# Varying a minibinder against rabbit alpha-2-HS-glycoprotein

The target is the cystatin fetuin-A-type domain of rabbit alpha-2-HS-glycoprotein.

Target sequence: YREHNCDDPEAEQVALLAVDHINNHLQQGYKHILNRIDKVKVWPRRPTGEVYELEIDTLETTCHALDPTPLANCSVRQVTQHAVEGDCDFHVLKQDGQFTVLSAKCD

Starting binder: NNLTPEERKQEIRRLDIIIRALKRRVKASRRAKAAGLISPELADRIIHTLKRIRYVFIIEQRALQ

Backbone model:
């Protein structure tokens, strides 16, 4: 694999896609926003494509998982609300200019 | 906020060191749990506590940015 620059716009694009994936699959708890990208590894995939392995931190927002409020209007939850940071790992396929989330796990 | 711009940058860097160190401790606790070195129940309590502490520092850092 190769390490990818976490500050690269593509890394941010992939990270935002990953966060959107988490939020669309939540059934309980609170929606997340991206806080930081800690590491990006890129693995070649045969016969074509690349797999992006992302390690990111997220923060819980005030918006519940099923809240239709746009994420931009959700505030970061306060410590007094017993919020815990998300520590998430993703595998995202890049193939033919398209990104597909292969796996997502937040602890 | 009574910090000068340079004091603010310095505090952001200090918090970053702490935030990174706490993540390493969380990862170490996960490895210890996976290796059977501590009970799953104890490991989960340690991880939860470390993540709450880390969250406080993350919020402090974001307030300075």
């Amino acid at each position: 694999y190769r390490e990818h620059n976490c500050d690269d716009p593509e890394a941010e694009q992939v990270a935002l896609l990953a966060v959107d994936h988490i939020n669309n699959h939540l059934q309980q708890g609170y929606k997340h926003i991206l806080n930081r990208i800690d590491k990006v590894k890129v693995w070649p995939r045969r016969p074509t494509g690349e797999v992006y392995e992302l390690e990111i931190d997220t923060l819980e927002t005030t918006c519940h998982a099923l809240d239709p409020t746009p994420l931009a209007n959700c505030s970061v939850r306060q410590v007094t609300q017993h919020a815990v940071e998300g520590d998430c790992d993703f595998h995202v396929l890049k193939q033919d200019g398209q990104f597909t989330v292969l796996s997502a796990k937040c602890d | 906020n009574n910090l000068t711009p340079e004091e603010r940058k310095q505090e952001i860097r200090r918090l970053d060191i702490i935030i990174r160190a706490l993540k390493r401790r969380v990862k170490a606790s996960r490895r210890a749990k996976a290796a059977g070195l501590i009970s799953p129940e104890l490991a989960d309590r340690i991880i939860h506590t470390l993540k709450r502490i880390r969250y406080v520092f993350i919020i402090e850092q974001r307030a300075l940015q």

Every structure and every effect on binding described here comes from computation rather than experiment.

## 1. R20→D

Predicted affinity with R20→D is essentially unaltered. On the binder's first helix, R20 sits near the like-charged target R36, and aspartate turns that encounter into a salt bridge. However, binder D16 loses its own bridge to R36, so the changes may cancel. The starting design remains the incumbent.

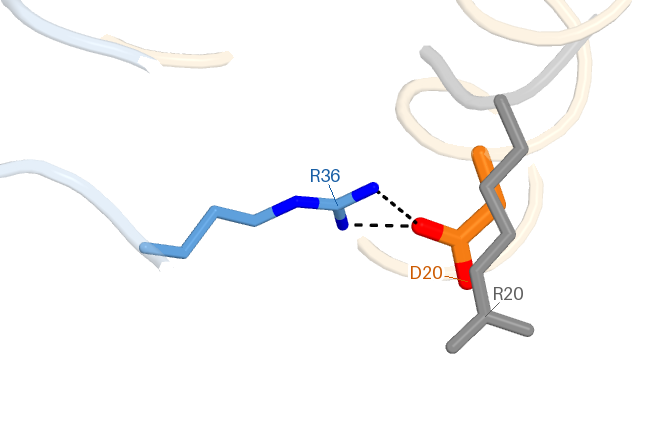
R20→D beside target R36, with the old side chain gray, the new one orange and the target blue. Throughout, dashed lines are the polar contacts of just the one model drawn; only those that persist from model to model count as bonds in the text.

## 2. V26→K + R52→E

After V26→K + R52→E, the predicted affinity is far higher. V26, on the first helix, has no stable partner, whereas lysine forms salt bridges with target E85 and D87. On the second helix, R52 only grazes target V79 and H82, while glutamate settles against H82. Matching the acidic patch with a lysine is a plausible explanation, though either substitution could contribute. This variant becomes the incumbent.

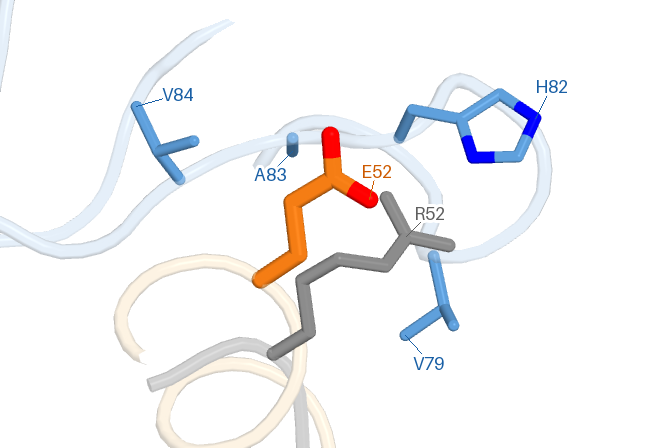
R52→E with target V79, H82, A83 and V84.

## 3. R20→D + Y55→A

Incorporating R20→D + Y55→A is expected to reduce affinity sharply. Binder R20 hardly reaches target R36, but Y55, on the second helix, lies across target L59, V79, A83, V84 and E85 and hydrogen-bonds to the backbone of E60 and R77. The variant cannot be placed reliably. Since R20→D was tolerated earlier, losing the tyrosine is the likelier cause.

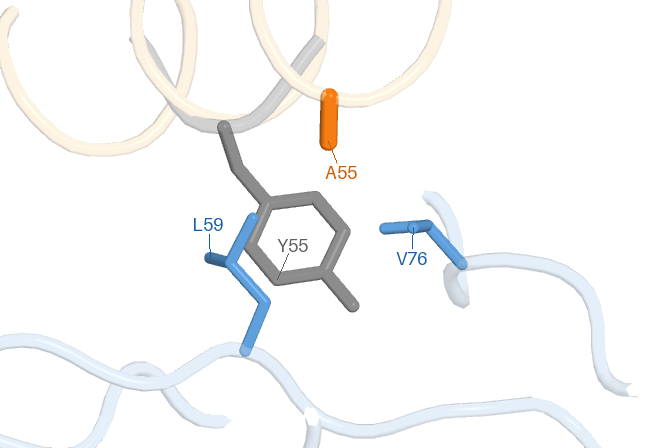
Y55→A near target L59 and V76, with the old binder overlaid on the new pose.

## 4. L37→E + Q61→E

When L37→E + Q61→E is introduced into the incumbent, modelled binding declines steeply. Binder L37 is a loop residue without a lasting target contact, and Q61, on the second helix, only brushes target R36. No convincing complex emerges, and these sparse contacts do not explain why.

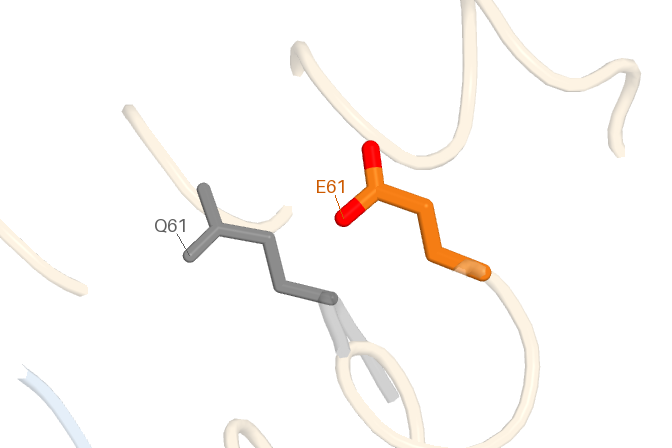
Q61→E, with the old binder overlaid on the new pose and no target residue close enough to draw.

## 5. Q10→E + K26→V

The binder bearing Q10→E + K26→V is predicted to engage the target much less tightly than the incumbent does. Position 10, on the first helix, stays out of the interface either way. Valine at 26 gives up the bridges to target E85 and D87, and binder E52 also comes off target H82. This points to the lysine's importance, although the added negative charge at position 10 could share the blame.

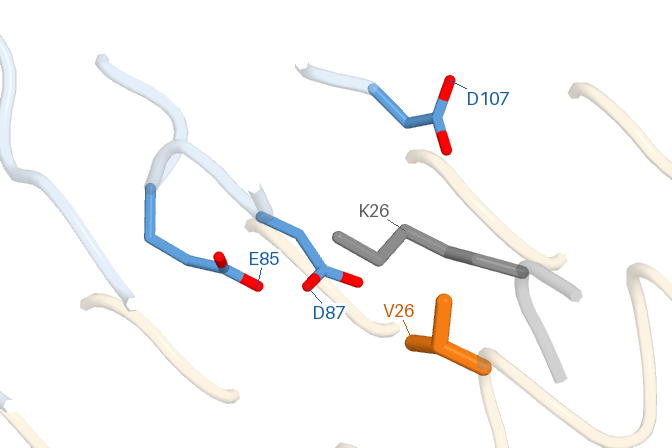
K26→V with target E85, D87 and D107.

## 6. K23→H + K51→N

Computed binding after K23→H + K51→N deteriorates severely. In the incumbent, first-helix K23 pairs with target D38, E55 and D87, while second-helix K51 lies along target V84, E85 and D107 and hydrogen-bonds to the D107 backbone. The variant has no dependable docking geometry. Shorter, largely neutral side chains probably suit this acidic surface poorly.

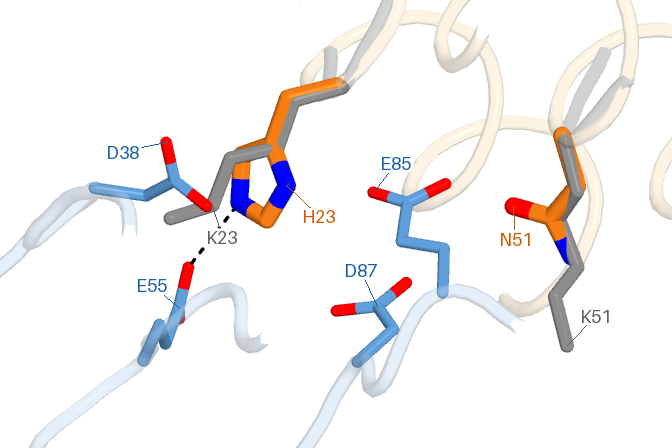
K23→H + K51→N near target D38, E55, E85 and D87, with the old binder overlaid on the new pose.

## 7. K23→H + Y55→V

Predicted affinity with K23→H + Y55→V is compromised. Binder H23 rests on target D38 and hydrogen-bonds to target E55, but lacks the lysine's salt bridges. Binder V55 still touches target A83, V84 and E85, yet loses L59, V79 and the backbone hydrogen bonds. Both positions give something up, so the cost cannot be assigned to one.

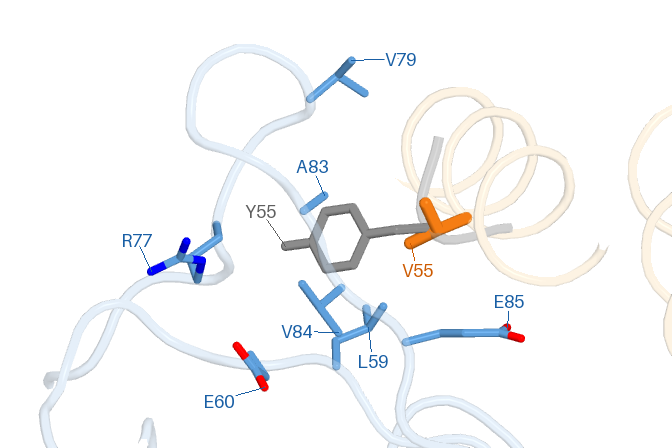
Y55→V with target L59, E60, R77, V79, A83, V84 and E85.

## 8. K51→Y + R62→T

After K51→Y + R62→T, the computed affinity is far lower. Besides K51, this removes R62, which lies late in the binder's second helix, hydrogen-bonding to target N35 and leaning on L59. Threonine may be too short for that role, but the binder's placement is too uncertain to show new contacts.

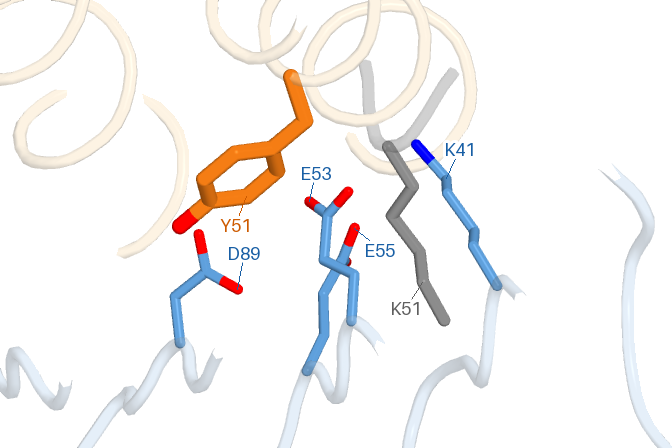
K51→Y near target K41, E53, E55 and D89, with the old binder overlaid on the new pose.

## 9. D16→R + R30→T

Incorporating D16→R + R30→T is predicted to boost affinity. Both lie on the first helix. Binder D16 bridges to target R36; arginine instead lies against R36, despite their like charges, and pairs with target D38. Threonine at 30 abandons the arginine's packing and salt bridge with target D107. The contacts offer no clear reason for a net gain. Both substitutions pass into the new incumbent.

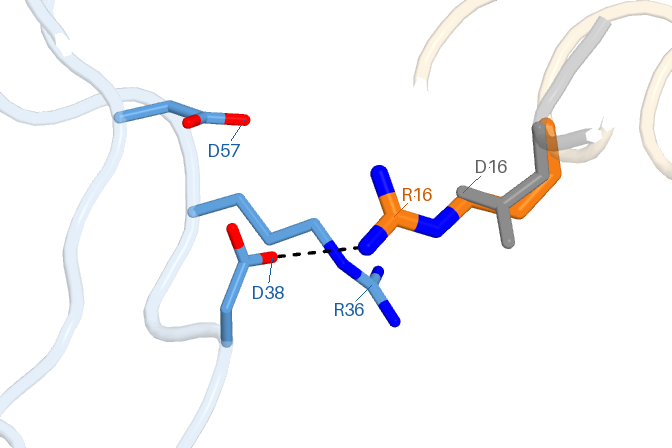
D16→R with target R36, D38 and D57.

## 10. K51→L + I58→L

When K51→L + I58→L enters the incumbent, predicted binding falls sharply. Leucine at 51 cannot reproduce the lysine's side-chain hydrogen bonds to the backbone of target E85 and D107. Further along the second helix, I58 rests on target L59 and E85, and leucine changes its branching. The complex becomes ill defined, with the lysine's loss the stronger suspect.

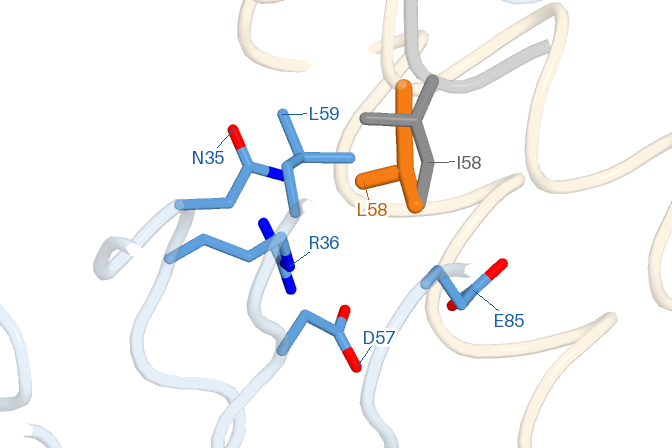
I58→L with target N35, R36, D57, L59 and E85.

## 11. R54→K + V56→W

The binder bearing R54→K + V56→W is expected to engage the target about as tightly as the incumbent does. On the second helix, R54 bridges to target D57 and E85, and lysine shifts the pairing to E85 and D87. Tryptophan at 56 touches target V79, just as valine does. Keeping the charge and the hydrophobic contact seems sufficient, and neither substitution is retained.

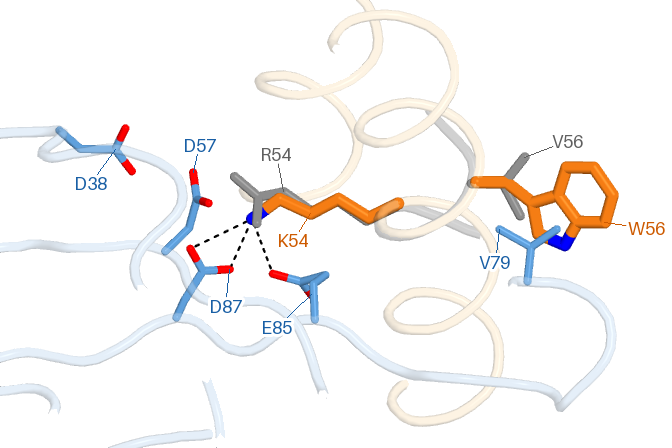
R54→K + V56→W with target D38, D57, V79, E85 and D87.

## 12. K51→Y

Modelled binding after K51→Y alone deteriorates greatly. No trustworthy bound arrangement remains, and this time the effect belongs to position 51. A bulky, neutral ring presumably cannot replace a flexible cation that runs along target V84, E85 and D107 and donates hydrogen bonds to the backbone.

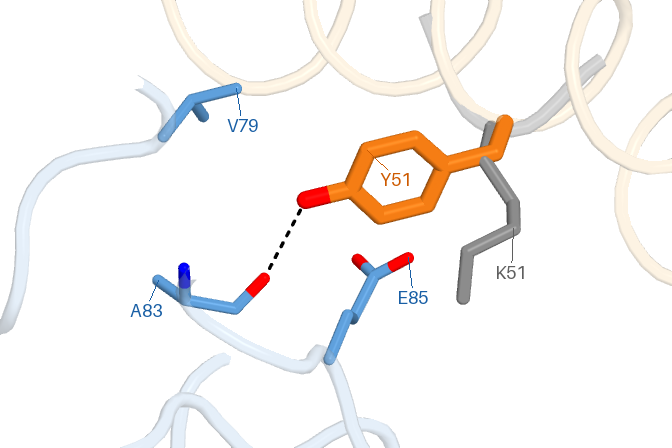
K51→Y near target V79, A83 and E85, with the old binder overlaid on the new pose.

## 13. K26→S + H48→V

Predicted affinity with K26→S + H48→V is badly compromised. Serine has neither the reach nor the charge for binder K26's bridges to target E85 and D87, while second-helix H48 merely skims target V84. The variant's position on the target is unresolved. Together with variant 5, this suggests that K26 matters, though neither isolates it.

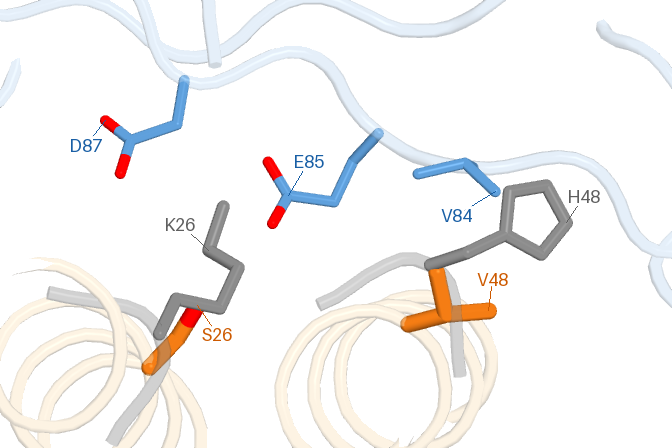
K26→S + H48→V with target V84, E85 and D87.

## 14. R16→D

After R16→D, the predicted affinity is about the same. The binder trades its bridge to target D38 for the original one to R36, so either charge finds a partner. Because this reversion keeps T30, the gain in variant 9 probably comes mainly from R30→T, for reasons the contacts leave unclear. The incumbent keeps R16.

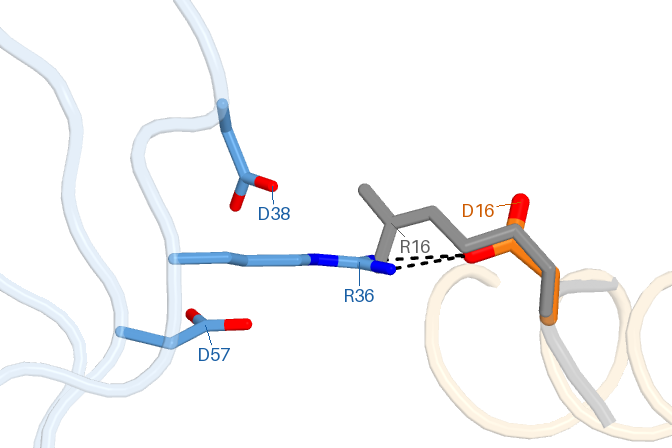
R16→D with target R36, D38 and D57.

## 15. I58→H

Incorporating I58→H is expected to raise affinity slightly. Histidine preserves the isoleucine's packing against target L59 and E85, extends it to D57, and hydrogen-bonds to N35 and E85. A polar ring seems to suit this boundary between hydrophobic and polar surface. Binder R54 also gains a bridge to target D87, and the variant becomes the incumbent.

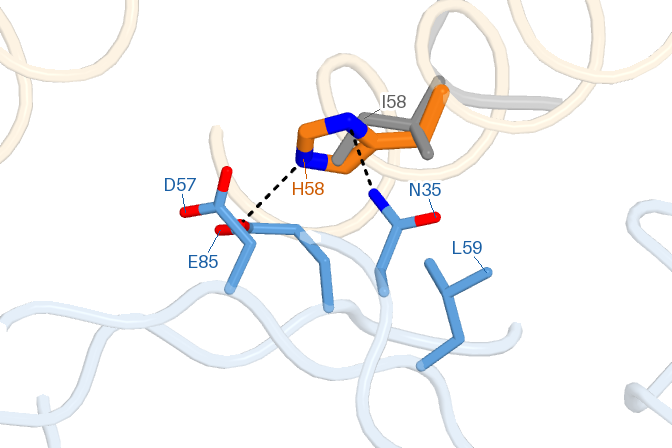
I58→H with target N35, D57, L59 and E85.

## 16. K26→R + K51→E

When K26→R + K51→E is introduced into the incumbent, computed binding declines drastically. Binder K26 now pairs with target E85, D87 and D107, and binder K51 also bridges to D107. Arginine conserves the charge at 26, but glutamate reverses it at 51. Repulsion is a likely cause, although the variant yields no reliable complex to inspect.

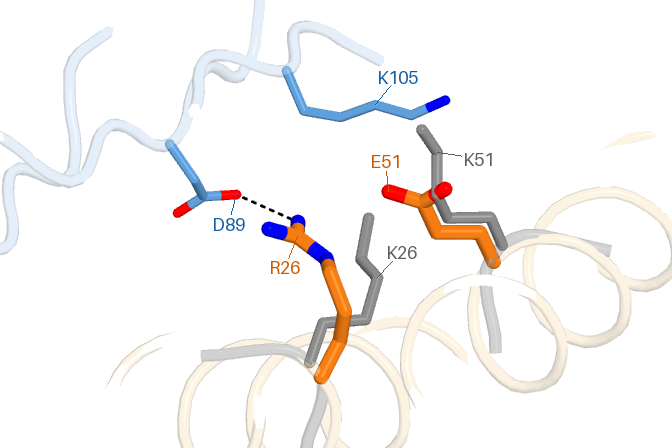
K26→R + K51→E near target D89 and K105, with the old binder overlaid on the new pose.

## 17. R54→D + Y55→I

Predicted binding after R54→D + Y55→I is far weaker. Aspartate would face target D57, E85 and D87, the acids that binder R54 pairs with. Isoleucine lacks the tyrosine's broad ring and its hydroxyl for bonding to the backbone of target E60 and R77. Either loss could explain why no credible binding mode is found, and the incumbent stands.

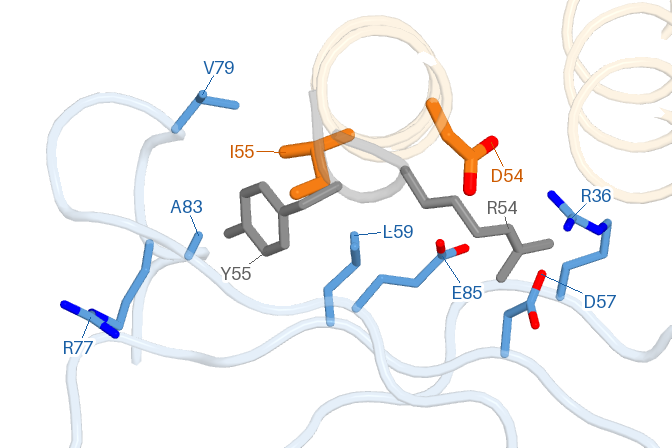
R54→D + Y55→I near target D57, L59, R77, V79 and E85, with the old binder overlaid on the new pose.

## What this target wants from a binder

The best design is variant 15, which carries D16→R + V26→K + R30→T + R52→E + I58→H. It is predicted to bind far better than the start, with a confidently modelled interface.

Final binder: NNLTPEERKQEIRRLRIIIRALKRRKKASTRAKAAGLISPELADRIIHTLKEIRYVFHIEQRALQ

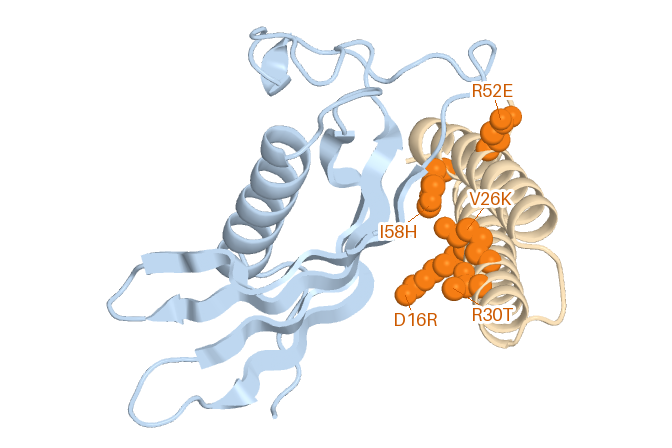
The final complex, with the target pale blue, the binder pale orange and side chains that differ from the start as orange spheres.

The predictions favor long, positive side chains at binder positions 23, 26, 51 and 54, facing the acidic patch of target E55, D57, E85, D87 and D107. The evidence is firmest for lysine at 51 and strongly suggestive for lysine at 26, while 54 appears to accept arginine or lysine. Placement seems to matter more than total charge, since position 16 takes either sign and position 30 apparently does better as threonine than as arginine.

Beside that patch, the models favor tyrosine at binder position 55, covering target L59, V79 and A83 while hydrogen-bonding to the backbone. Histidine at 58 adds a small benefit. Binder E52 against target H82, binder V56 against target V79, and binder R62 against target N35 and L59 line the edges, though none is tested alone.

The changes to avoid, on these predictions, are neutralizing or reversing the central positive charges and replacing binder Y55 with a smaller aliphatic residue. Even positions with little target contact deserve care, as the paired glutamates at binder positions 37 and 61 show.